The target is a thermonuclease family protein from Pseudomonadota.

Target sequence: MLLSAAHAQESARAAGNGGSWSARVGYVVDGDSIWVLPAGGGVRVRLRIDGIDAPEICQAGGAPARAALLALVRGEPLRVSVRAHDRYGRAIASVRRERDGLDVAARMVQDGWAWSDSNGWRRGRYGREEDAARASRSGVFAASAPERPADFRRRHGACPHGPSPATTGAAPAGLSGPWRLQYLETIGTRLT

Starting minibinder sequence: GFTEAEVDELFHSVVTALERDGAVVNKKNVLRYAKEKIGYSDEAVEAVYQFYREHMAGADDAD

The two are predicted to dock like this:
């Protein structure tokens, strides 16, 4: 069986525009962007999680936000519903865990790892979750004036890409799975 | 060798380069970008490929 990239992308777009489909995470890019593998086969689909804005990977809170999203979605069948595509080709999508129906975006905001994305009128879809996160000082809201990702992007531009120098920092908070175990084993002699 | 954290950084750079160029994320493009566009050593390309195979390989890689 051979699937062309165009056919697979067209199938994913059609399913997402008119319905929902199942997938598993392939790679978490940051706290609001993932690559998923559709259960029906085909090419990886790039998703932007609808309704939230998470810190950039190089922004304060970025690594923990990425780790939190990974912890929510790793190993889980996900239900994906695409609303639109952005100008970069990402599918703007809602994502729920099939096991328990968890709204991944809502949980990211409630735990303080993303803002509810405002459209300039209201606090957006997840305003109540954001209020709760602020009241409990969760995640990025533990700081008194956490910088919004849009403001960070305006001041700093895109995060740089490319390998870091051979230096390694401390493991980000909220790491789970193989990243946590491998990282801790590597730096075990430096923890005192 | 490379730690998992180091491989993640290497892989993150490959994926973001593919995304900026609008290229399809598949086995061929991951290897090509790692080796030719970014210029990783053969060891780093192998680490990136093992990470891709474990986490990202899909049906379109079976050609």

Every structure and outcome below is a prediction from a structural model, and none has been verified by measurement.

Q: What's the binding verdict on the binder changes E9D+E19R?

A: Unfavorable: predicted binding is far weaker. In the binder's first helix, Glu9 hydrogen-bonds to target Ser164, while Glu19 hydrogen-bonds to target Trp35 and forms a salt bridge with target Arg46. The mutant has no reliable placement. An arginine facing Arg46 may be repelled, though the two changes cannot be separated. The starting design remains the parent, on which the next mutant is built.

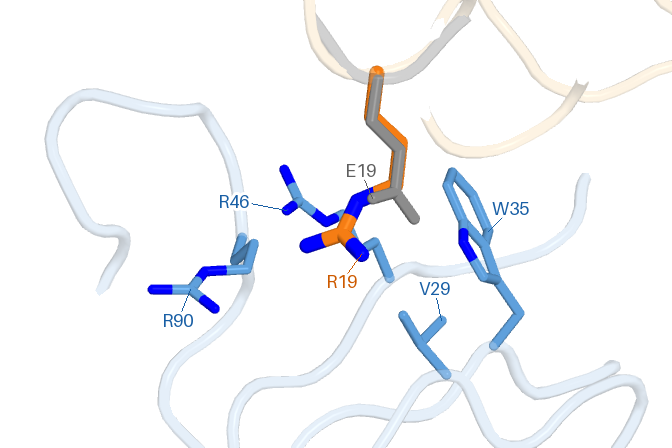
E19R overlaid on the parent's pose, with the old side chain gray, the new one orange, and target Val29, Trp35 and Arg46 blue. Each close-up shows one of several predicted models, with close polar atoms joined by dashes; only those that persist from model to model count as bonds in the text.

Q: Is E9A a help, a hindrance, or neither for binding the target?

A: A help, the model predicts. Binder residue 9 gives up its hydrogen bond to target Ser164, the binder shifts, and the alanine only grazes target Tyr183. That bond appears dispensable, but the contacts don't explain the gain. This mutant becomes the parent.

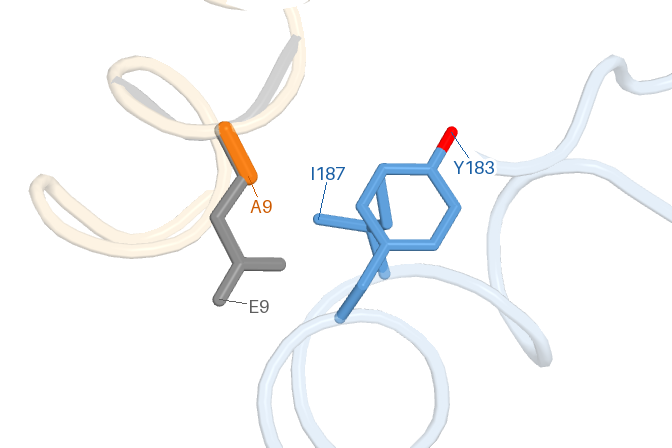
E9A near target Tyr183 and Ile187, with the old binder overlaid on the new pose.

Q: After V15I+D60L, does binding to the target go down?

A: Yes, it is predicted to go down. In the first helix, binder Val15 only brushes target Trp35, whereas isoleucine rests against both Trp35 and Tyr27 in a shifted pose. In the binder's tail, Leu60 keeps the contact with target Val43 but loses aspartate's salt bridge to target Arg44. The lost charge pair may outweigh the added packing. The parent stays.

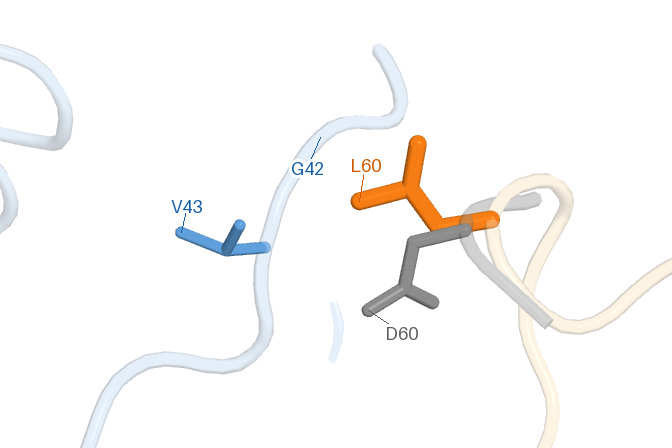
D60L beside target Gly42 and Val43, with the old binder overlaid on the new pose.

Q: Is S13R+E19G likely to hurt the interaction with the target?

A: No, it is expected to help. Binder Gly19 gives up glutamate's contacts with target Trp35 and its salt bridge to target Arg46, hydrogen-bonding to that arginine through its backbone instead. Along the same helix, residue 13 trades faint contact with target His161 and Gly162 for faint contact with Leu181 and Glu185.

The binder also moves, bringing its Val15 against target Tyr27. Removing a side chain may let the helix settle better, but neither change can claim the credit alone. Both are carried forward.

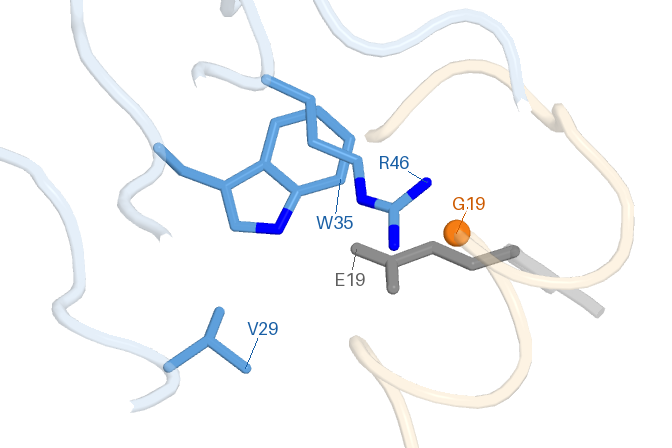
E19G with target Val29, Trp35 and Arg46.

Q: How does H12W+D61E look for binding?

A: Poor; modelled binding deteriorates sharply. Binder His12, midway along the first helix, lies against target Tyr27 and Val29 and hydrogen-bonds to the latter's backbone. Asp61, in the binder's tail, pairs with target Arg44. The model cannot place the mutant with confidence. Tryptophan may be too bulky here, although the longer acid at 61 could also contribute. Neither change is kept.

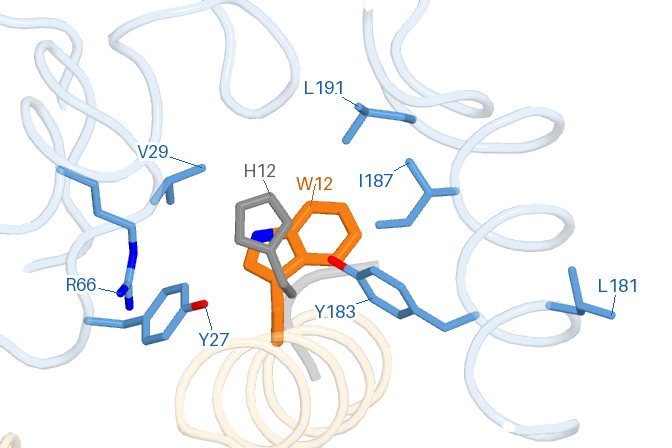
H12W among target residues including Tyr27, Val29 and Arg66.

Q: What's the verdict on E6Q+H12E?

A: Unfavorable: much weaker predicted binding. Binder Glu6, early in the first helix, has no stable partner in the parent, so suspicion falls on the loss of His12 and its contacts with target Tyr27 and Val29. A carboxylate may be poorly suited to that largely nonpolar patch. With paired changes and no dependable pose, this remains an inference. The parent is unchanged.

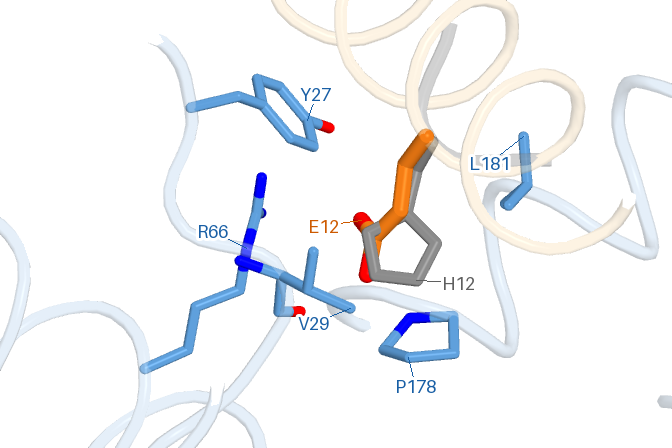
H12E overlaid on the parent's pose, near target Tyr27, Val29 and Arg66.

Q: Would H12M+Y40L be a help, a hindrance, or neither?

A: A help to predicted binding. Binder Met12 loses histidine's hydrogen bonds but still lies against target Tyr27 and Val29, and also reaches target Arg66. A flexible, nonpolar chain plausibly fits this surface well. In the loop after the binder's second helix, residue 40 swaps a glancing contact with target Gly188 for one with Leu175.

As the pose adjusts, binder Arg13 meets target His161 and binder Val15 settles on target Trp35. This double mutant is the new parent.

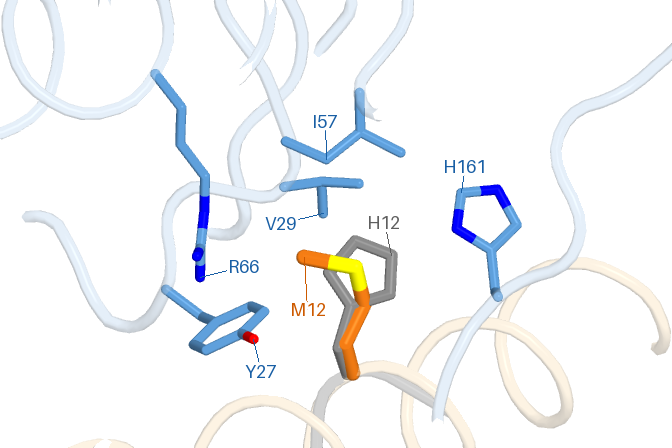
H12M with target Tyr27, Val29, Arg66 and His161, the old binder overlaid on the new pose.

Q: Does binding go down after Q50Y+M56W?

A: Yes, computed binding drops steeply. Both positions are in the binder's third helix. Gln50 merely skims target Leu191, but Met56 nestles against target Gly26, Trp35 and Arg44, with a hydrogen bond from its backbone to Arg44. The mutant has no trustworthy pose. A rigid indole may not fit where methionine does, though Q50Y cannot be cleared. Both changes are dropped.

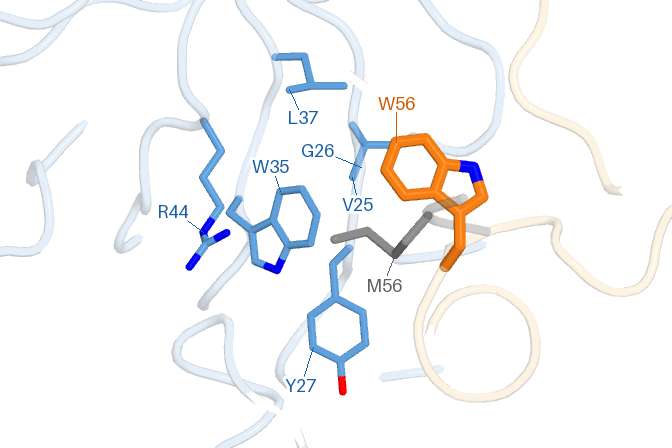
M56W among target Gly26, Tyr27, Trp35, Leu37 and Arg44.

Q: Is L40Y likely to hurt the interaction?

A: No, the prediction is that it helps. Binder Leu40 hardly reaches target Leu175, whereas the restored tyrosine lies against target Pro165 and hydrogen-bonds to the backbone of Pro163. A ring tipped with a hydroxyl can do both jobs. In the shifted pose, binder Met12 gains contact with target His161, and binder Arg13 hydrogen-bonds to the backbones of target His161 and Gly162.

This mutant becomes the parent. It differs from the last His12 parent only by H12M, so the earlier gain can be credited to methionine.

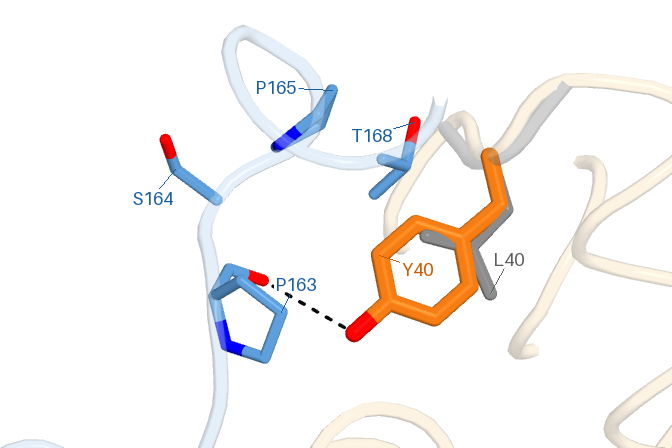
L40Y by target Pro163, Ser164 and Pro165, with the old binder overlaid on the new pose.

Q: How does T16L look for binding?

A: Poor; binding is predicted to weaken. Thr16, in the binder's first helix, rests on target His161, and leucine adds target Ile57 and Cys159. The binder shifts and picks up packing elsewhere too, but its Met12 leaves His161 and its Arg13 loses the hydrogen bonds to target His161 and Gly162. The hold on that loop seems to be worth more than the extra packing. Thr16 stays.

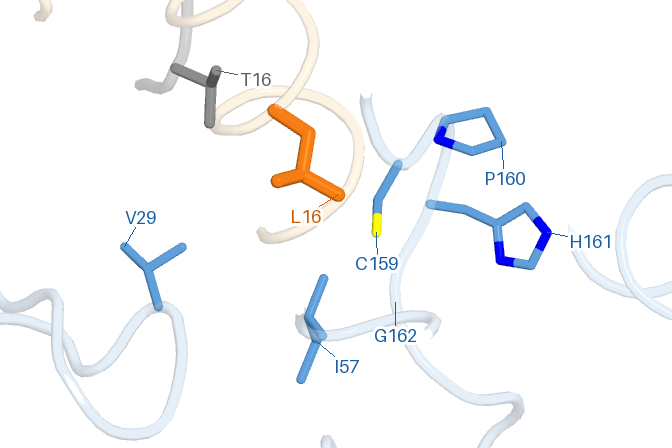
T16L with target Ile57, Cys159, His161 and Gly162.

Q: What about R13D: a help, a hindrance, or neither?

A: A major hindrance, according to the model. Binder Arg13 runs along the target loop from His161 to Ser164, hydrogen-bonding to its backbone. With aspartate, no convincing pose emerges. Its short, acidic side chain cannot donate hydrogen bonds to backbone carbonyls as arginine can, which may explain the loss. The parent keeps Arg13.

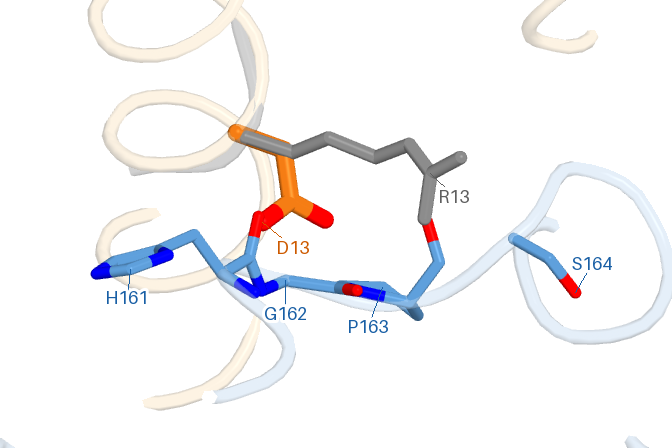
R13D overlaid on the parent's pose, beside target His161, Gly162, Pro163 and Ser164.

Q: After V15L, does binding to the target go down?

A: Yes, predicted binding falls a long way. Leucine touches target Tyr27 and Trp35 just as valine does, but the binder is displaced. Its Met12 loses target His161, and its Arg13 loses hydrogen bonds to His161 and Gly162. Extra bulk may push the helix out of position, which would also fit the setback with V15I+D60L. Val15 is retained.

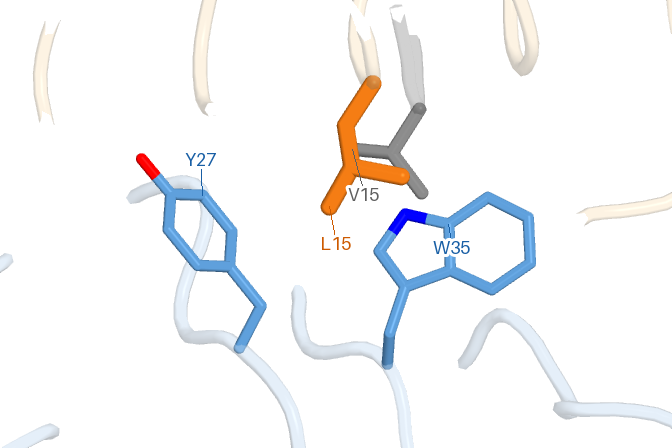
V15L with target Tyr27 and Trp35.

Q: Is Y52I+A62L likely to hurt the interaction with the target?

A: Yes, it is expected to hurt badly. Tyr52, in the binder's third helix, hydrogen-bonds to target Arg44, while Ala62 in the tail has no lasting contact. The mutant's placement is uncertain. Isoleucine's side chain cannot make that hydrogen bond, so Y52I is the likelier cause, though it is not tested alone. The parent stands.

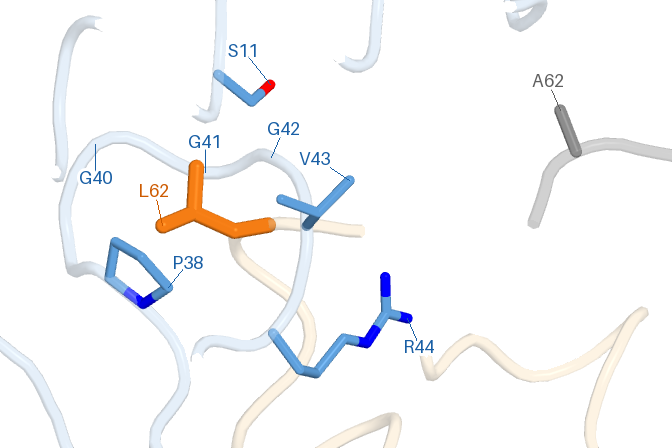
A62L overlaid on the parent's pose, near target Gly42, Val43 and Arg44.

Q: How does M12K look for binding?

A: Poor; computed binding is far weaker. Binder Met12 sits against target Tyr27, Arg66 and His161, and the lysine mutant finds no credible pose. Lysine is similarly long and flexible, so the trouble is probably its positive charge, placed in a packed site beside Arg66. Methionine stays.

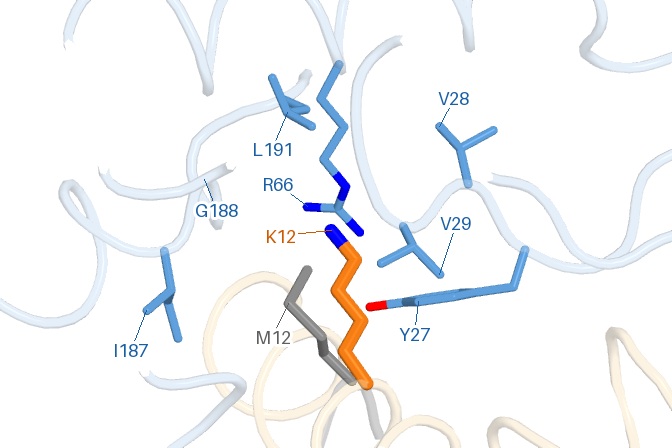
M12K overlaid on the parent's pose, near target Tyr27, Val29 and Arg66.

Q: What's the binding verdict on D60G?

A: Unfavorable: weaker predicted binding. Binder Asp60 forms a salt bridge with target Arg44, and glycine makes no consistent contact. The pose moves, and binder Val25 loses its backbone hydrogen bond to the same arginine. Together with the mutant carrying D60L, this suggests that the acid helps anchor the tail. The change is not kept.

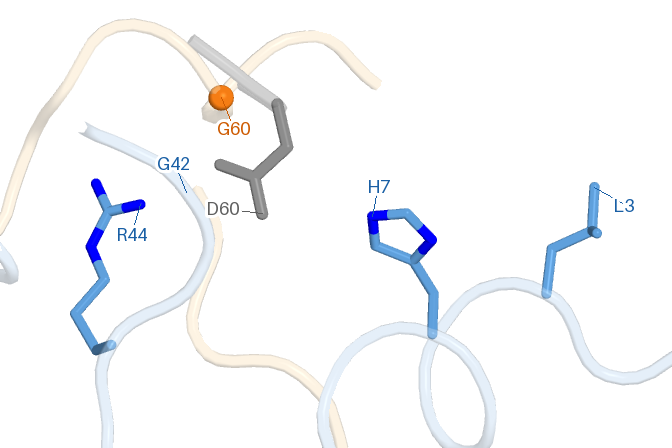
D60G with target Leu3, His7, Gly42 and Arg44.

The best design overall is the mutant produced by L40Y. It differs from the start by E9A+H12M+S13R+E19G, ranks far above it in predicted binding, and has a confidently modelled interface.

Final sequence: GFTEAEVDALFMRVVTALGRDGAVVNKKNVLRYAKEKIGYSDEAVEAVYQFYREHMAGADDAD

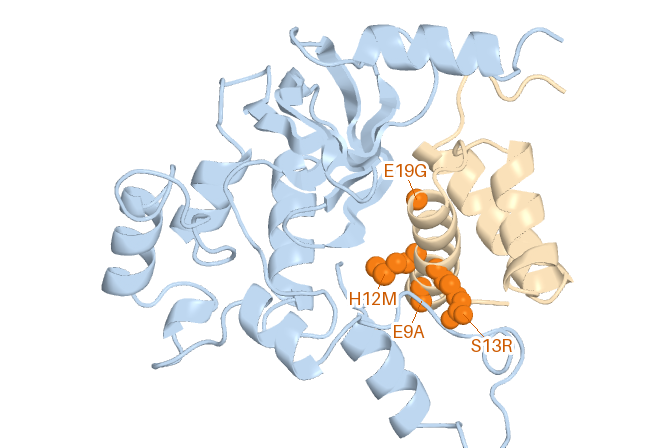
The whole final complex, with the target pale blue, the binder pale orange, and side chains that differ from the start as orange spheres.

The predictions favor a binder that covers the target's strand residues Tyr27 and Trp35 with nonpolar side chains of the appropriate size. Binder Phe11, Met12, Val15 and Phe51 meet Tyr27, while Val15, Val25 and Met56 meet Trp35. Position 12 does best with flexible, uncharged methionine, and position 15 with compact valine.

Around that core, they favor a hold on the target loop from His161 to Pro165, using a long hydrogen-bond donor at binder Arg13, a small side chain at Thr16 and a hydroxyl-bearing ring at Tyr40. The target's arginines take acids and hydrogen-bond partners: Arg44 pairs with binder Tyr52, Asp60 and Asp61, Arg66 with binder Asp8, and Arg180 with binder Glu6. Small residues suffice at binder positions 9 and 19.

The predictions disfavor leucine at binder position 15 or 16, lysine at 12, aspartate at 13, and removing the acid at 60. With less certainty, since these changes come in pairs, they also argue against tryptophan at 12 or 56, glutamate at 12, arginine at 19 and isoleucine at 52. Added bulk is not predicted to pay when it loosens the binder's hold on the target's His161 loop.